The target is the MSP domain of human Motile sperm domain-containing protein 2: LLHISPAEELYFGSTESGEKKTLIVLTNVTKNIVAFKVRTTAPEKYRVKPSNSSCDPGASVDIVVSPHGGLTVSAQDRFLIMAAEMEQSSGTGPAELTQFWKEVPRNKVMEHRLRCHTV

The starting antibody Fv, with heavy (HC) and light (LC) chains each numbered sequentially: VH: QVQLQQSGPRLVRPSQTLSLTCAISGDSVDNTDFLWSWIRQSPSRGLEWLGRTFYLSRWQNDYAVSVKSRITVNPDTSRNQFTLQLNSVTPEDTALYYCARGNQDGDVETRFAFAYWGQGTLVTVSS VL: QSALTQPASVSGSPGQSITISCTGTSSDVGSGGYVNWYQQHPDKAPKVLLYENDKRPSGVSSRFSGSKSGNTASLTISGLQAEDQADYHCSSITKSGKYVFGGGTKLTVL

This is the structural model for those sequences.
Amino acid sequence: LLHISPAEELYFGSTESGEKKTLIVLTNVTKNIVAFKVRTTAPEKYRVKPSNSSCDPGASVDIVVSPHGGLTVSAQDRFLIMAAEMEQSSGTGPAELTQFWKEVPRNKVMEHRLRCHTV
Amino acid sequence: QVQLQQSGPRLVRPSQTLSLTCAISGDSVDNTDFLWSWIRQSPSRGLEWLGRTFYLSRWQNDYAVSVKSRITVNPDTSRNQFTLQLNSVTPEDTALYYCARGNQDGDVETRFAFAYWGQGTLVTVSS
Amino acid sequence: QSALTQPASVSGSPGQSITISCTGTSSDVGSGGYVNWYQQHPDKAPKVLLYENDKRPSGVSSRFSGSKSGNTASLTISGLQAEDQADYHCSSITKSGKYVFGGGTKLTVL
């Protein structure tokens, strides 16, 4: 459904302000809209933007992930990308995505795991 | 509409296990968006987060350091509920116990806060 | 002993502004973890008043505002009203991702 970069591990780089962040790039390689959401084992530790959205056919979406200031990345932290194709007639607003996730069969959901690299 | 309904005994003897149940309606306990916590309240300590369970590829648990050796929070998908087990209770565990739901969706209002609470269960630990 | 320190009580007259402090450590309030505030009326479960330090959910009056500096967060209630009489709780997240709460503050409206 999606090409995911990076494929296995997130590397958090610092900005000039010292804020750590990383980028996940999702590319939809299908002919349908793909709904996706990002979840983590340490939800209070990370800001993920966007965390619940869609990607048009052939398009890419950038997801910015950063720990909140002062919180540290742990090698035990995991991220999960869940994705599924939507019907072409579907709207993609928040209400439509909510309903889609309630109805989508679990065997139609792709899951992709990412680890966190620490020095 | 999401509702959390608590049940369980209100009197527990010292050294026994406190067991409470939180039944969920309006959503599923294994929905990856949600974080299912137990929180208690006493006059001497105020609110105290005890621990949680949530599903992400497998069931995850996080427990407060103060109770980590005595606590278990378990989901039950067949009954759409989650439970608190607190072993070896003492009178210091007397409190009003709440179950509560959090949400990890970064685009949702009140994320990282407990927006939905059960009705509360006052548990007394005494001989 | 609560993990975060709040005054046990505060009072104010209708129309006044009051501030409730919530002091933690560099491992929670000071670590960049979000501070949330809850309002609790007698015999009710807490209700989210502010989240992410200073954000108001829909339906919460703009009379409630929050701030955070160093190891201390503050809730300010302006234009105090009788219905504001309640208990107020702060919470934060430790460096290890655990929740901690303040001991609570009873607000009396005179």

All structures and changes in binding described here are predicted, not measured.

Problem: What does HC Q104K with LC G32L do to the starting design?

Solution: Predicted binding is about the same, so the start remains the running best. In CDR-H3, lysine still touches target P43 but loses glutamine's contact with target R39 and its hydrogen bond to the T40 backbone. In CDR-L1, leucine trades a backbone bond with target G69 for packing against H68 and L71. Gains and losses may cancel.

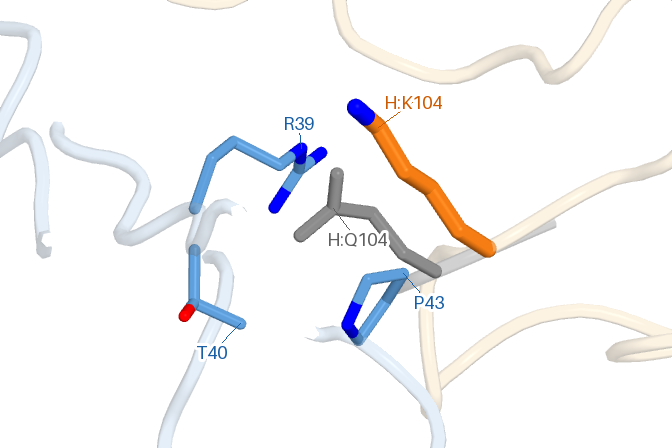
HC Q104K, with the old side chain gray, the new one orange, and target R39, T40 and P43 blue. Each close-up shows one of several predicted models, with close polar atoms joined by dashes; the text counts only contacts that most of the models share.

Problem: How does HC G106H fare?

Solution: The modelled interaction is essentially unchanged, and glycine stays. Histidine lets this CDR-H3 position reach target R47, V48 and S51 and bond to the Y46 backbone, while LC Y34 loses its bond to target R47. Added contacts need not bring a net gain.

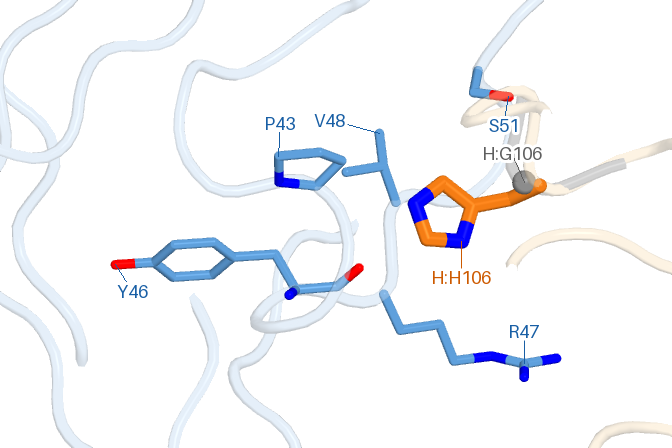
HC G106H beside target Y46, R47, V48 and S51.

Problem: What follows from HC Q104N/T110S with LC I93Y?

Solution: The trio is predicted to stabilize the complex and becomes the running best. The shorter HC N104 keeps glutamine's contacts and adds a hydrogen bond from its backbone to target R39. LC Y93, in CDR-L3, spans target E44 and L71, where isoleucine reaches only E44. HC 110 has no lasting target contact either way. This round cannot apportion the credit.

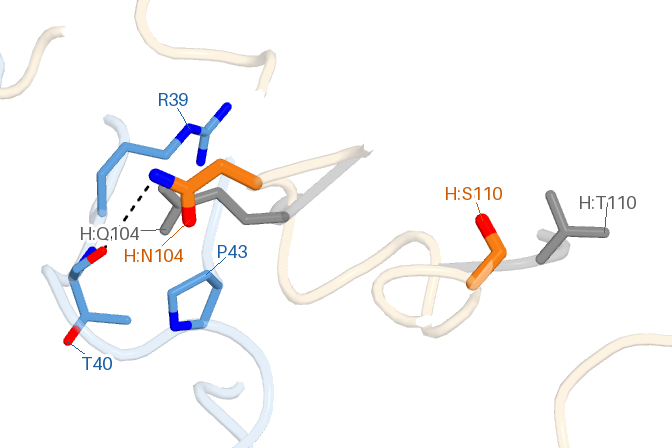
HC Q104N/T110S, shown with target R39, T40 and P43.

Problem: What happens with HC N104D/E109L/R111A?

Solution: This set is predicted to impair binding severely and is dropped. No reliable bound structure emerges, so only the old contacts offer clues. HC N104 engages target R39, T40 and P43, while HC R111 bonds to target H68 and the P43 backbone, which alanine's side chain cannot do. HC E109 has no regular partner.

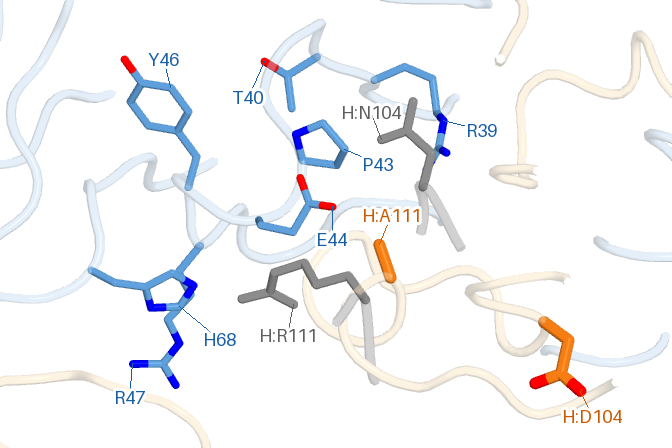
HC N104D/R111A with target R39, T40, P43 and H68.

Problem: Where does HC D30N/D105E with LC Y99L lead?

Solution: It is computed to be neutral, and the running best stands. HC E105 forms a salt bridge with target R39 and a bond to N52, where aspartate only grazes the surface. That gain may be offset as HC 30 loses its salt bridge to target R106 and LC 99 its bond and packing with target E44.

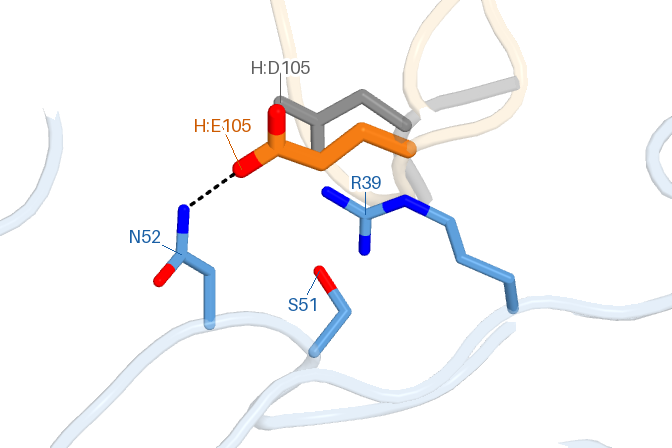
HC D105E near target R39, S51 and N52.

Problem: What is the effect of HC D107V/R111P?

Solution: The modelled interaction gets slightly weaker, so neither change is kept. HC D107's hydrogen bonds to target S51 and N52 give way to valine packing against R39, T40, Y46 and V48. Proline rests on target P43 and E44 but lacks arginine's bonds. The new packing seems not quite to repay the lost polar contacts.

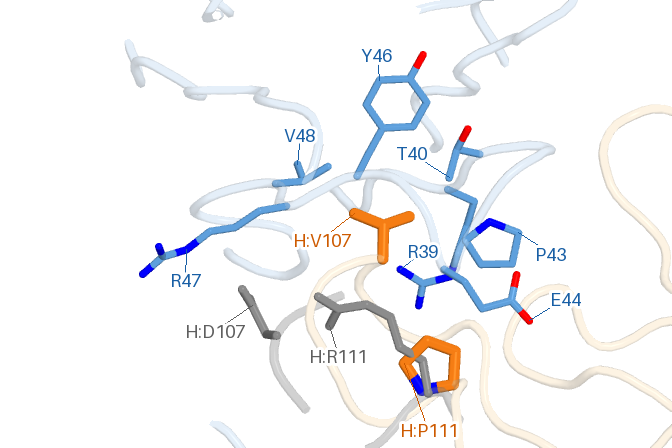
HC D107V/R111P with target R39, P43, E44 and V48, the old binder laid onto the new pose.

Problem: How does the complex respond to HC R52L/Q60S/D107N?

Solution: The changes are predicted to destabilize it greatly and are discarded. They remove the charge through which HC R52, in CDR-H2, pairs with target E44, shorten the side chain lying on target T41, and neutralize the aspartate bonded to target S51 and N52. The lost salt bridge is a plausible cause, but the new pose is too uncertain to tell.

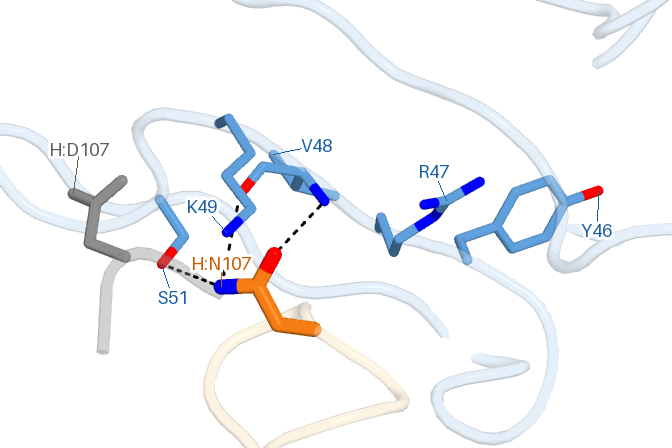
HC D107N with target R47, K49 and S51, the old binder overlaid on the new pose.

Problem: What comes of HC F54Y/F112W with LC Y93L?

Solution: This variant is predicted to bind worse and is set aside. HC Y54 gains a hydrogen bond to the backbone of target T41, and HC W112 to that of target P43 and E44. LC L93 keeps target E44 but loses L71. That loss or the bulkier rings may cost something, though the contacts give no clear explanation.

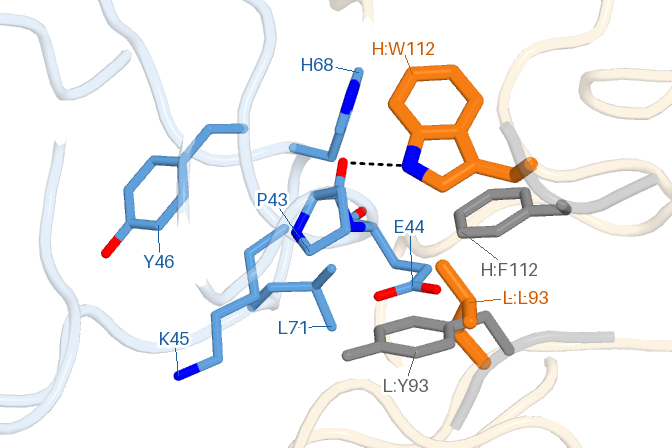
HC F112W and LC Y93L with target P43, E44, H68 and L71.

Problem: What does HC L56Q/D107T do?

Solution: The pair is computed to be unfavorable and is not kept. In CDR-H2, glutamine retains leucine's packing on target R39, T40, T41 and L80 and adds bonds to the target backbone. However, threonine only brushes target S51 and N52, and HC N104 loses its bonds to target R39 and T40. The CDR-H3 losses may outweigh the gain.

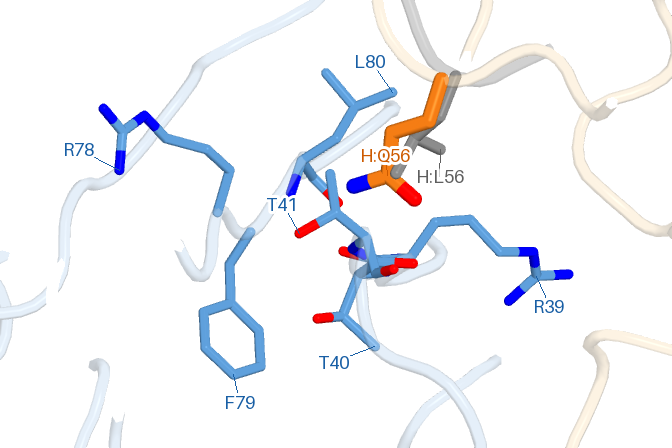
HC L56Q among target R39, T40, T41 and L80.

Problem: How does HC D30W/S57D with LC Y93K compare?

Solution: The modelled interaction gets weaker, leaving the running best in place. Tryptophan forfeits the salt bridge to target R106, and lysine gives up most of tyrosine's contact with target E44 and L71. HC D57 pairs with target R113 but sits close to target E111, serine's former hydrogen-bond partner, which probably repels it.

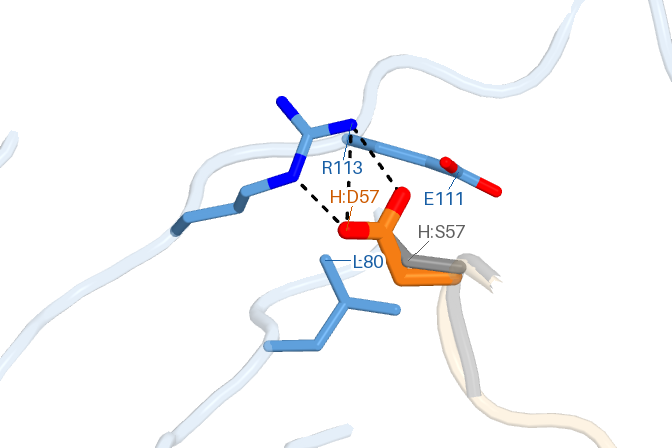
HC S57D beside target L80, E111 and R113.

Problem: What about HC D30S/N104D/D105E?

Solution: These changes are predicted to impair binding and are dropped. HC D104 touches only target P43, losing asparagine's bonds to R39 and T40. HC E105 merely skims the target, and HC S30 lacks the salt bridge to target R106. An extra acid near target R39 evidently does not guarantee a charge pair.

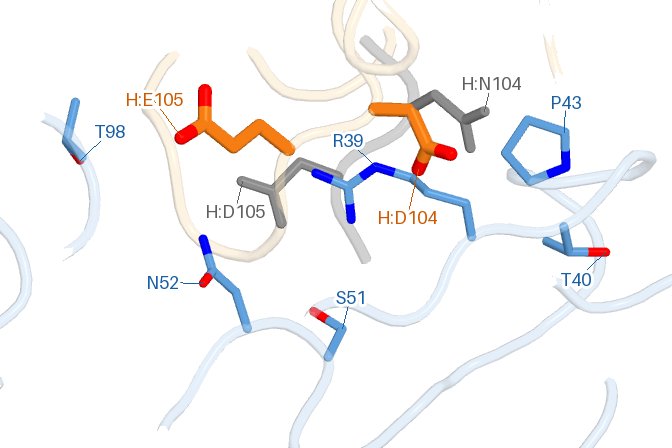
HC N104D/D105E with target R39, T40, P43 and N52.

Problem: What results from HC D107M with LC S31N/T94Y?

Solution: The design is predicted to bind worse, so nothing carries forward. Methionine lies against target N52, P94 and L97 without aspartate's hydrogen bonds, and HC N104 loses its bonds too. LC N31 settles onto target G69 and G70, apparently without compensating, while LC 94 goes from faint contact with target L71 to none that persists.

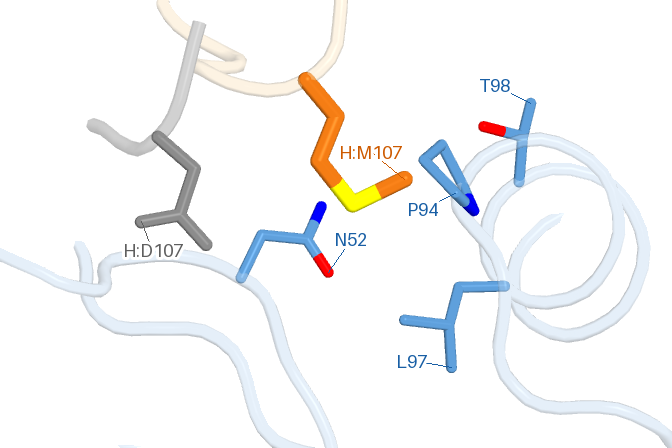
HC D107M with target N52, P94 and L97, the old binder superimposed on the new pose.

Problem: How does HC G106H/F112N fare?

Solution: The pair is predicted to improve binding and joins the running best. Where glycine hardly meets the target, histidine packs against target V48 and S51 and bonds to the V48 backbone. HC N112 touches target E44, as phenylalanine does. Histidine alone is neutral in the starting design, so the gain may come from the smaller, polar HC 112, from the pairing, or from the changes already carried.

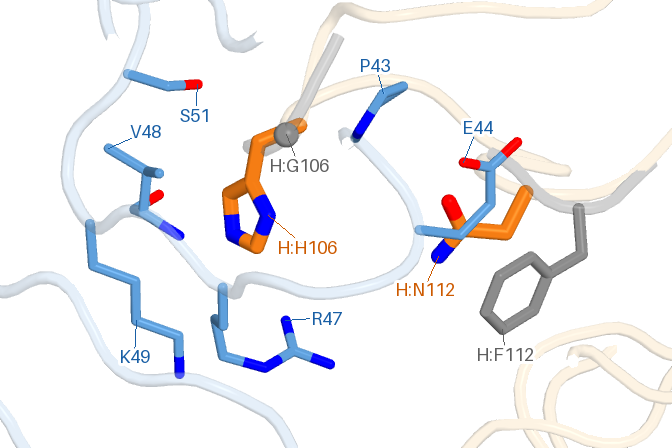
HC G106H/F112N with target E44, V48 and S51.

Problem: What is the effect of LC Y93P?

Solution: The modelled interaction gets stronger, and proline enters the running best. Tyrosine by now touches only target E44, whereas proline contacts both E44 and L71. Its compact ring may fit this patch or steady CDR-L3. Elsewhere, HC D107 gains contacts with target P50 and S51, though LC Y99 loses its hydrogen bond to target E44.

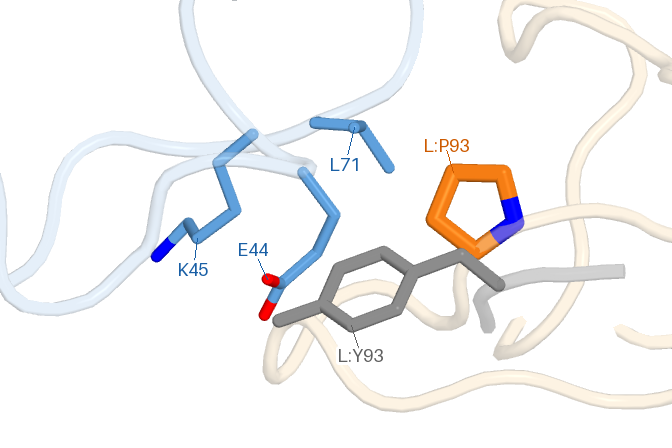
LC Y93P beside target E44, K45 and L71.

Problem: What happens with LC Y99N?

Solution: Predicted binding holds level, and tyrosine stays. This CDR-L3 position exchanges packing against target E44 for a hydrogen bond to it, which suggests that either contact serves about equally.

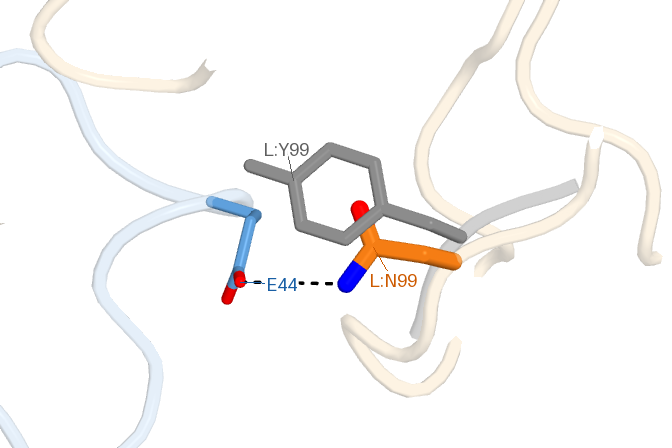
LC Y99N next to target E44.

Problem: What does HC N104Q do?

Solution: Restoring glutamine is computed to be unfavorable, so asparagine remains. Glutamine still packs against target R39 and P43 and bonds to T40, but the bond from its backbone to R39 disappears, and HC D107 loses contacts with target P50 and S51. This single change isolates the preference for asparagine, perhaps because an extra methylene shifts the loop.

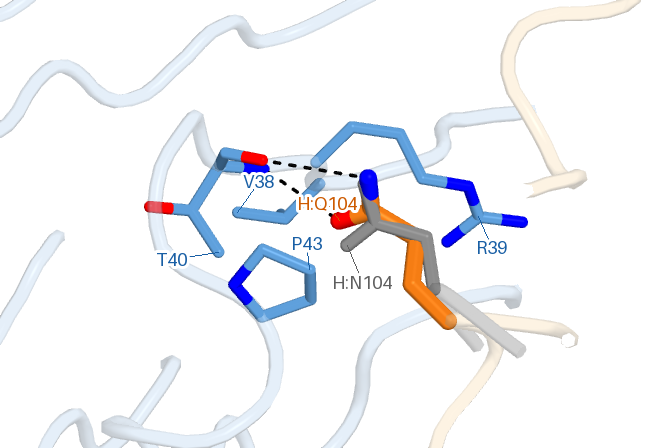
HC N104Q with target R39, T40 and P43.

The overall best carries HC Q104N/G106H/T110S/F112N and LC I93P. Its interface is modelled confidently, and it is predicted to bind far better than the start: VH: QVQLQQSGPRLVRPSQTLSLTCAISGDSVDNTDFLWSWIRQSPSRGLEWLGRTFYLSRWQNDYAVSVKSRITVNPDTSRNQFTLQLNSVTPEDTALYYCARGNNDHDVESRNAFAYWGQGTLVTVSS VL: QSALTQPASVSGSPGQSITISCTGTSSDVGSGGYVNWYQQHPDKAPKVLLYENDKRPSGVSSRFSGSKSGNTASLTISGLQAEDQADYHCSSPTKSGKYVFGGGTKLTVL

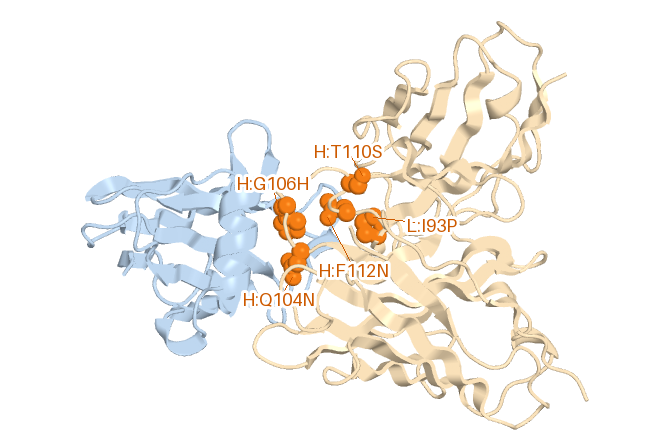
The final complex, with the target pale blue, the binder pale orange and side chains that differ from the start as orange spheres.

The predictions favor a CDR-H3 that hydrogen-bonds to the target's exposed backbone. That means asparagine at HC 104 against target R39 and T40, and aspartate at HC 107 against the target's S51 and N52. Histidine at HC 106, lying on target P43 and V48, is favored together with asparagine at HC 112. In the light chain, proline at LC 93 suits target E44 and L71, and LC Y34 rests on target H68.

Around these, the best model keeps complementary charges: HC D33 with target K37 and R39, HC D105 with target R39, and HC R52 with target E44. Hydrophobic HC L35, F54 and L56 cover target P43, T41 and L80.

The predictions disfavor lengthening HC 104 to glutamine. They also count against aspartate there or at HC 57, and against replacing HC R52, D107 or R111, although those changes appear only in combinations. Overall, they favor preserving the CDR-H3 hydrogen bonds over adding contacts at their expense.